# Editing a nanobody against Synchytrium transcription factor Pcc1

Target sequence: MTSNASLPYKAELHIPFPTSRQAHIARTVLQVDKDPRPSESNKELAVLDGNVLHVIYRANSLKLARAAVNGFMDHVILVIQTLESFDDEAAI

Starting nanobody (VHH), numbered sequentially along the chain: EVQLVESGGGLVQPGGSLRLSCAASGRSVSELSVGWFRQAPGQEREFVALILWSGSVTDYSDSAKGRFTISRDNAKNTVYLQMNSLKPEDTGVYFCAAIERKNGRRIYWGQGTQVTVSS

Predicted structure:
Amino acid sequence: MTSNASLPYKAELHIPFPTSRQAHIARTVLQVDKDPRPSESNKELAVLDGNVLHVIYRANSLKLARAAVNGFMDHVILVIQTLESFDDEAAI
Amino acid sequence: EVQLVESGGGLVQPGGSLRLSCAASGRSVSELSVGWFRQAPGQEREFVALILWSGSVTDYSDSAKGRFTISRDNAKNTVYLQMNSLKPEDTGVYFCAAIERKNGRRIYWGQGTQVTVSS
């Protein structure tokens, strides 16, 4: 229950994945992290165009928005590395 | 270092069931993503199922969907593959593999367990 006026700082990310399957897995993993203080920040995730993870962060300060984006991107890297390593070990 | 030991393989008739176990040591399974792979003689290794470190995210190959279930027991530090409605084409050596959450480039392998489905 937050509005753009109460969370004026926005970060928007579009992260392409090699497959729709990987994009949906990534969304599910990353969505489990709930916003602990929704009056200070929130995130929205969706998969667009079949394989693009669309992320919107909103926050009440620029510092908080930057920190949230950085933490999120660290998790994305872990997910991508894990999925790539498993995919590398199997026949296509 | 992470070590994995598979068990639960054997001979089963078509339509039967087996449960494979992948017992981990050296790291909690809550810090691991674990996958099951299989390899039949003369074939390339094939992905079967995975469970990511969170325990709530799973993925399956097309051949496994609807018949196999991957799950985890943190108290026993073990990942399971429940295989139902087994077919002769499921025959092969089944390996578990683990990737640490914080090091996605290092993969650890078990030694494998044989599954044979024949009438």

All structures and binding effects here are model predictions, not experimental findings.

## Design 1: S56→N + I99→F

Predicted affinity falls sharply from the baseline, the starting nanobody. There, S56 in CDR2 only grazes target V32, while I99 in CDR3 rests against the target's helical T82, S85 and F86. A phenylalanine ring may crowd that spot, but the model cannot place this design reliably, so its new contacts are unknown.

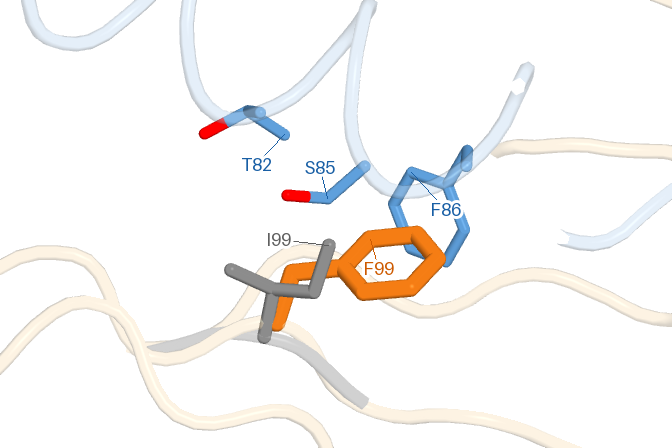
I99→F overlaid on the baseline pose near target T82, S85 and F86, with the old side chain gray, the new one orange and target residues blue. In every panel, a dashed line is a polar contact in that particular model; the text goes by what most predictions agree on, which may be fewer bonds.

## Design 2: W53→T + D59→Q

This design comes out far behind in the prediction. In the baseline's CDR2, W53 covers target L78, V79 and T82, and D59 forms a salt bridge with target R21 while touching I25. Threonine offers much less nonpolar surface and glutamine has no charge, but without a dependable pose neither can be singled out.

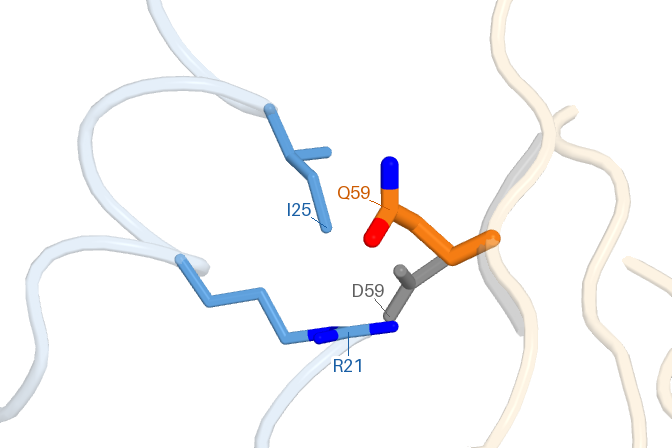
D59→Q overlaid on the baseline pose, with target R21 and I25.

## Design 3: S33→T + R105→E

The result is a poorer predicted binder. Baseline S33 in CDR1 lies against target F86, and R105 in CDR3 brushes target Q81 and S85. The binding position becomes uncertain, though the reversed charge might be unwelcome near the target's acidic E84.

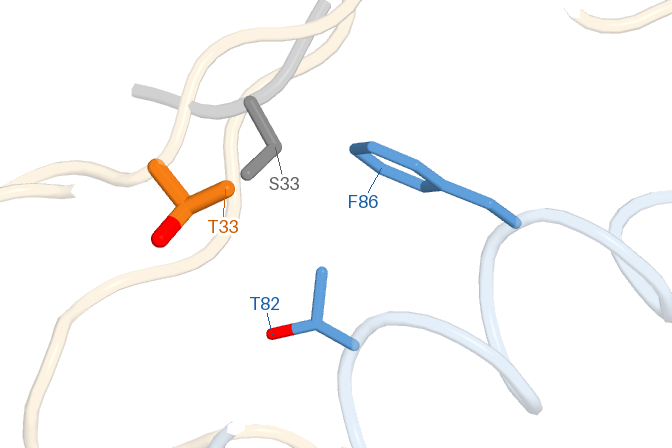
S33→T beside target T82 and F86.

## Design 4: S33→R + R105→G

Predicted affinity falls steeply, and no clear pose emerges. A long, charged arginine may fit badly where the small serine meets target F86, while glycine strips the side chain from binder position 105 and could loosen CDR3.

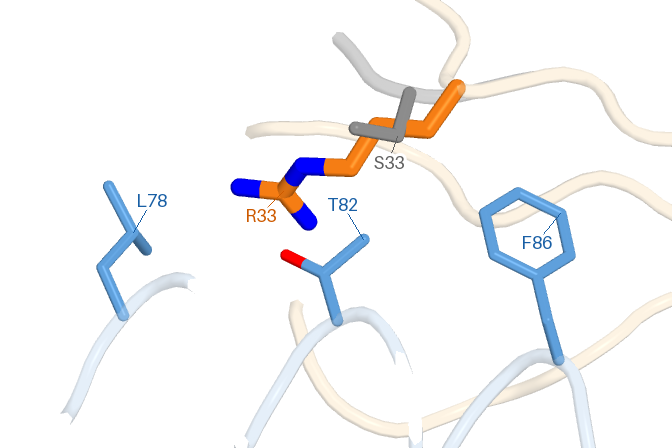
S33→R with target L78, T82 and F86.

## Design 5: D59→G + I99→T

The pair lands well behind the baseline in the prediction. Glycine leaves no side chain to meet target R21 and I25, and threonine is smaller and more polar than the isoleucine beside target F86. The complex is too uncertain to show which change matters.

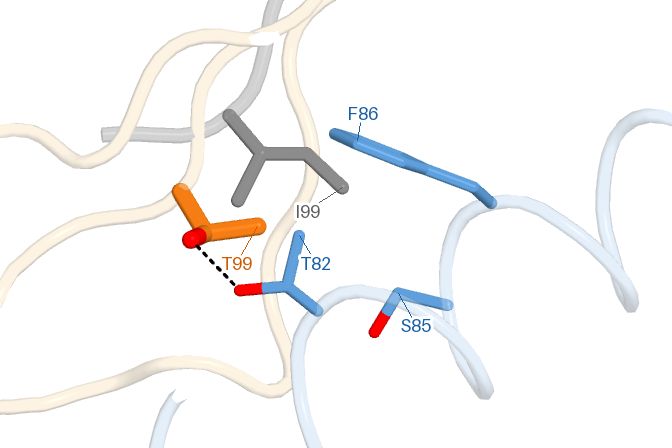
I99→T next to target T82, S85 and F86.

## Design 6: D59→N + R105→Q

This is a much poorer predicted binder, with no settled placement. Asparagine keeps aspartate's shape but cannot form a salt bridge to target R21, and glutamine removes a positive charge near target Q81 and S85. Their effects cannot be separated.

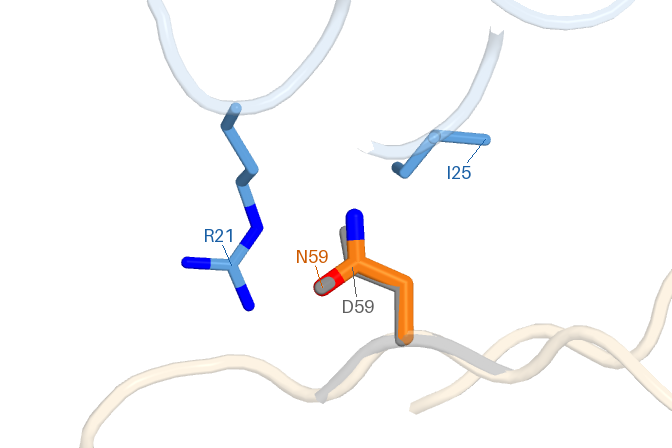
D59→N superimposed on the baseline pose, facing target R21 and I25.

## Design 7: G35→M + K102→R

Predicted affinity falls by a wide margin. Baseline G35 in CDR1 just reaches target F86, and K102 in CDR3 skims target L78. Arginine preserves the charge, whereas methionine may fill space that F86 needs, although no reliable pose supports that inference.

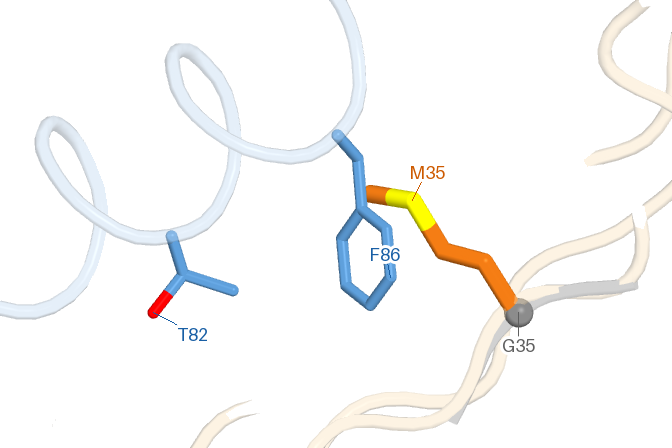
G35→M overlaid on the baseline pose near target T82 and F86.

## Design 8: V57→I + R105→Y

In the prediction, this design comes out far behind. Baseline V57 in CDR2 sits against the target's helical T28 and V29. Isoleucine is only slightly larger, while tyrosine trades a charge for a ring at binder position 105. The pose is unresolved, and the old contacts do not explain so large a drop.

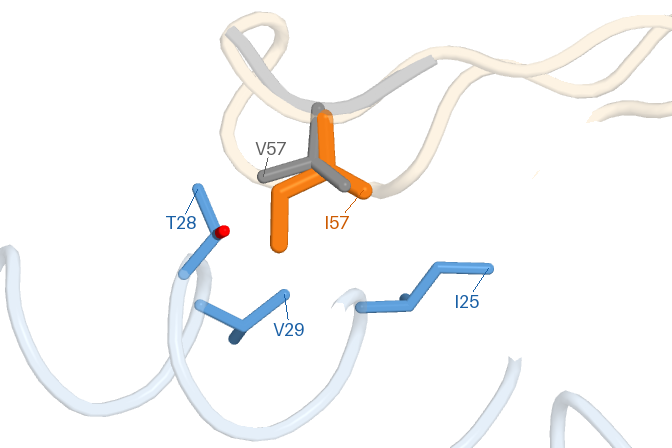
V57→I superimposed on the baseline pose, with target I25, T28 and V29.

## Design 9: G104→S + I107→V

These CDR3 edits give a poorer predicted binder. In the baseline, the G104 backbone hydrogen-bonds to target S85, and I107 leans on target F86 and E89. Serine may shift the loop and valine shortens the nonpolar reach, but the new contacts cannot be established.

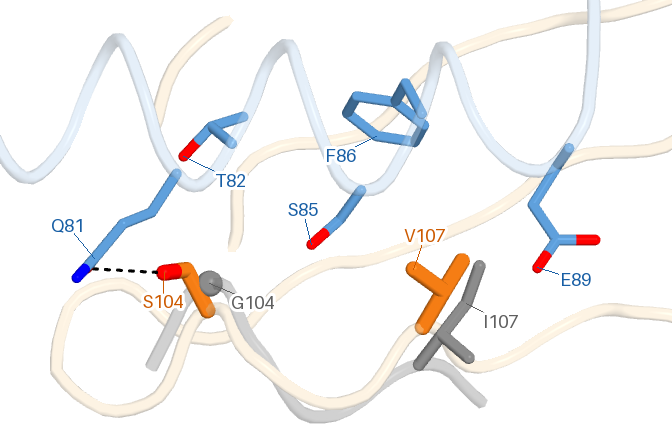
G104→S + I107→V with target Q81, T82, S85, F86 and E89.

## Design 10: S56→R + I99→F

Predicted affinity falls heavily, and the placement is uncertain. Arginine brings length and charge near target V32. Phenylalanine at binder position 99 has now fared badly with two different partners, which suggests, without proving, that it is too bulky beside target F86.

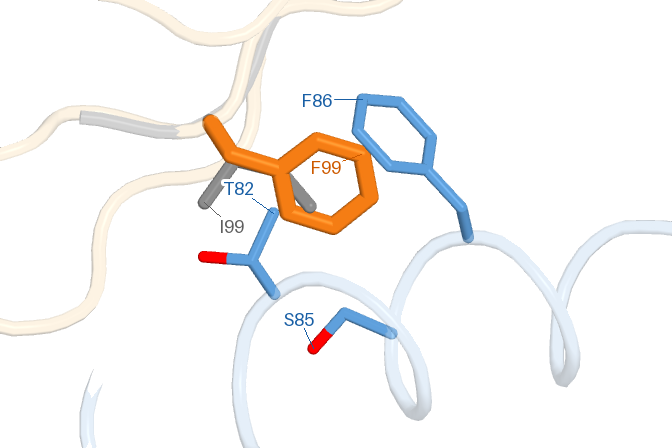
I99→F overlaid on the baseline pose against target T82, S85 and F86.

## Design 11: V57→L + D59→N

The prediction puts this design far behind, with no trustworthy pose. Leucine moves the branch point of the side chain facing target T28 and V29, and asparagine again removes the charge opposite target R21. Either could disturb how CDR2 meets this helix.

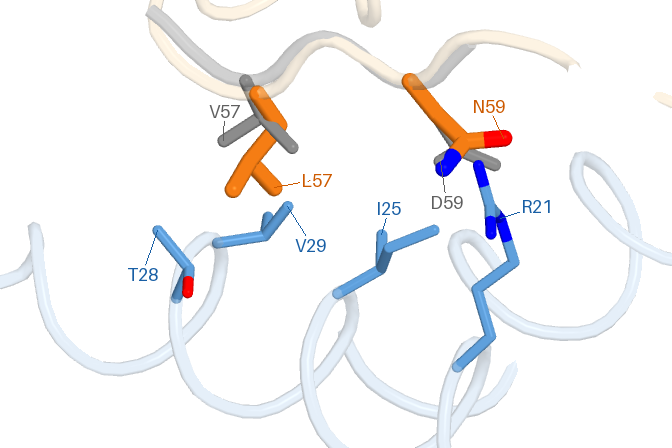
V57→L + D59→N superimposed on the baseline pose, with target R21, I25, T28 and V29.

## Design 12: S33→I + W53→F

Here is another much poorer predicted binder. Isoleucine adds bulk beside target F86, while phenylalanine offers a smaller ring than tryptophan to target L78, V79 and T82. With the pose in doubt, both crowding and lost coverage remain possible.

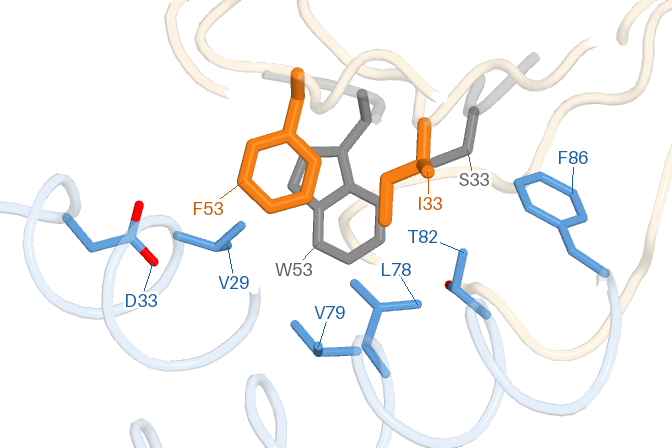
S33→I + W53→F with target V29, D33, L78, V79, T82 and F86.

## Design 13: R101→S + R105→Y

Predicted affinity falls a long way, and the model finds no firm placement. Both CDR3 arginines make only glancing contact in the baseline, R101 with target L78 and R105 with target Q81 and S85. Those contacts do not account for the loss.

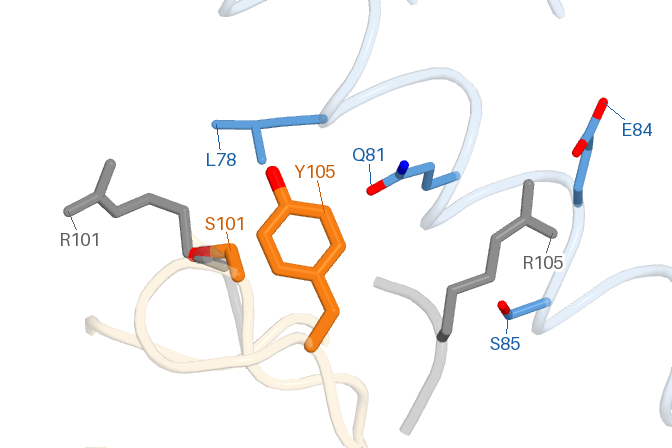
R101→S + R105→Y overlaid on the baseline pose near target L78, Q81, E84 and S85.

## Design 14: V57→Y + R101→F

This design finishes far behind in the prediction. Tyrosine may be too large for valine's place against target T28 and V29, and phenylalanine adds another ring near target L78. Neither can be located with confidence.

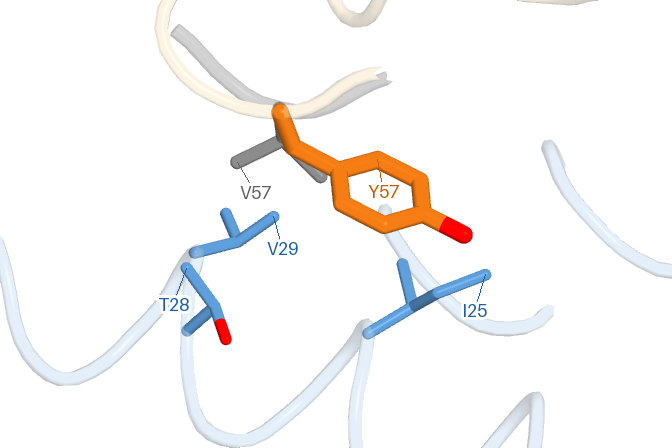
V57→Y superimposed on the baseline pose beside target I25, T28 and V29.

## Design 15: W53→L + R101→T

The outcome is a far poorer predicted binder of uncertain pose, so the starting nanobody remains the baseline. Threonine shortens the side chain near target L78. Leucine, like the other W53 replacements, probably covers target L78, V79 and T82 less fully than tryptophan.

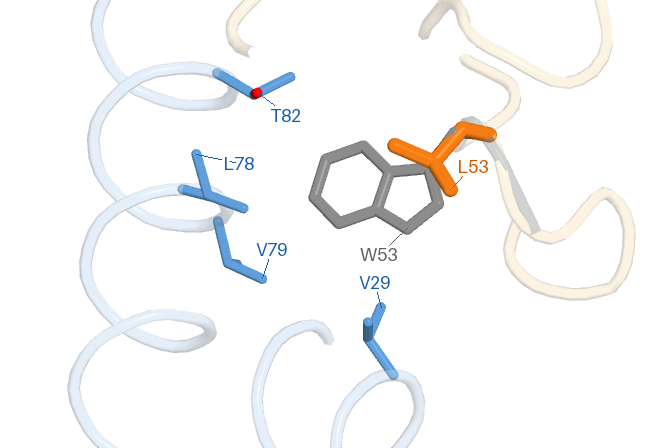
W53→L overlaid on the baseline pose, with target V29, L78, V79 and T82.

## Design 16: L52→F + I99→T

Predicted affinity rises, and both edits enter the baseline. L52 in CDR2 only brushes target I25, V29 and T82, whereas F52 presses against them and reaches L83, apparently filling a largely nonpolar space. T99 keeps contact with target F86 but gives up T82 and S85.

Elsewhere, binder L50 gains contact with F86 as S33 and I107 lose it, W53 reaches target V29, and the G104 backbone adds a hydrogen bond to target Q81. The contacts point to F52 as the likelier contributor, though it is not tested alone. I99→T also appears in design 5, so its result depends on the accompanying edit.

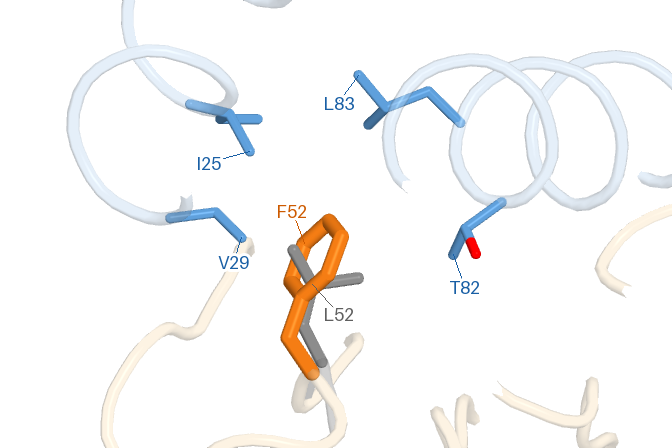
L52→F with target I25, V29, T82 and L83.

## Design 17: D59→T + G104→P

This design comes out far ahead in the prediction and becomes the baseline. T59 replaces the salt bridge to target R21 with a hydrogen bond and still touches I25, so a negative charge is not essential here.

Where G104 offers backbone hydrogen bonds to target Q81 and S85, P104 keeps the one to S85 and lays its ring against L78, Q81 and T82. Proline adds nonpolar surface and may stiffen CDR3 in a way serine would not. Binder S33 and I107 regain target F86, and framework F47 meets target I92. The gain belongs to the pair of edits.

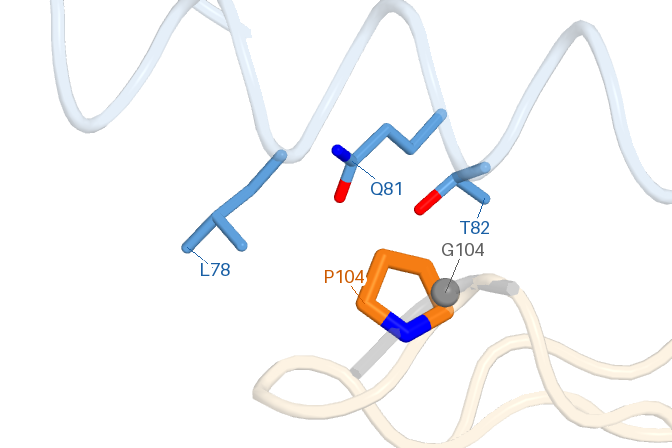
G104→P with target L78, Q81 and T82.

## Design 18: S54→K + R101→V

The result is a better predicted binder, and both edits are kept. S54 in CDR2 has no lasting target contact. K54 stretches along target V29 and H75, hydrogen-bonds to H75 and forms a salt bridge with D33 in a target loop. Lysine seems well suited, with a nonpolar stem and a charged tip. V101, like the arginine before it, only skims target L78, and T59 loses its hydrogen bond to target R21. K54 probably drives the gain, though it is not isolated.

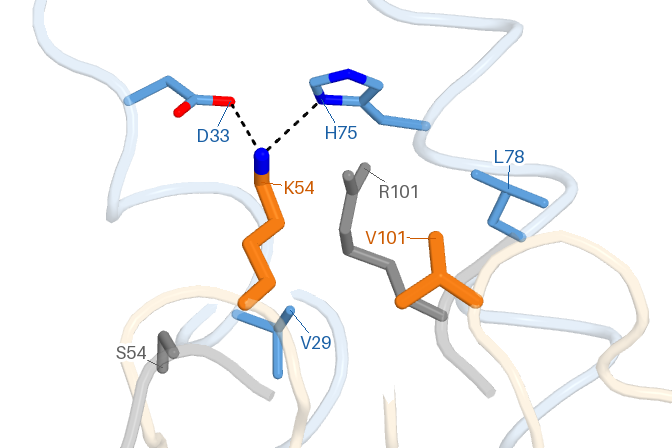
S54→K + R101→V with target V29, D33, H75 and L78.

## What the target wants from a binder

Design 18 is the best overall, a far better predicted binder than the start, with a confidently modelled interface. It carries L52→F + S54→K + D59→T + I99→T + R101→V + G104→P.

Final sequence: EVQLVESGGGLVQPGGSLRLSCAASGRSVSELSVGWFRQAPGQEREFVALIFWKGSVTTYSDSAKGRFTISRDNAKNTVYLQMNSLKPEDTGVYFCAATEVKNPRRIYWGQGTQVTVSS

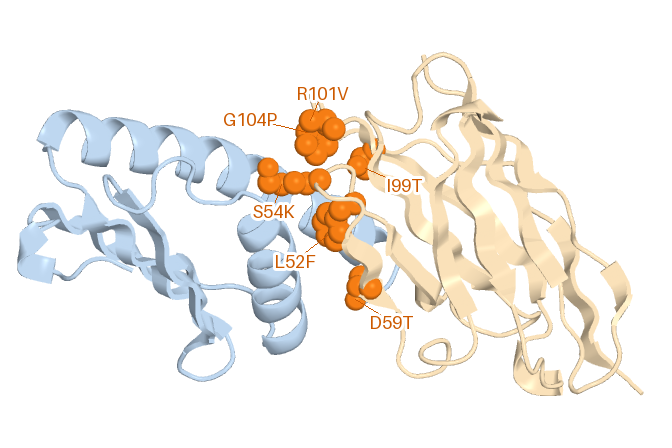
The final complex, with the target pale blue, the binder pale orange and side chains that differ from the start as orange spheres.

The predictions favor nonpolar coverage of the target's helices: aromatic F52 and W53 over target I25, V29, L78, V79, T82 and L83, compact V57 against T28 and V29, and P104 against L78, Q81 and T82. Target F86 is surrounded by binder S33, F37, L50, T99 and I107.

Around this core, they favor complementary charges. Binder K54, R105 and R45 pair with target D33, E84 and E89, respectively. Target R21 takes a salt bridge from binder D62 and a hydrogen bond from the Y60 backbone, while neutral T59 rests on target I25.

The predictions argue against shrinking W53, enlarging S33, G35 or V57, placing phenylalanine at 99, or replacing R105. Each of these is tested only alongside another edit, so they are cautions rather than firm rules.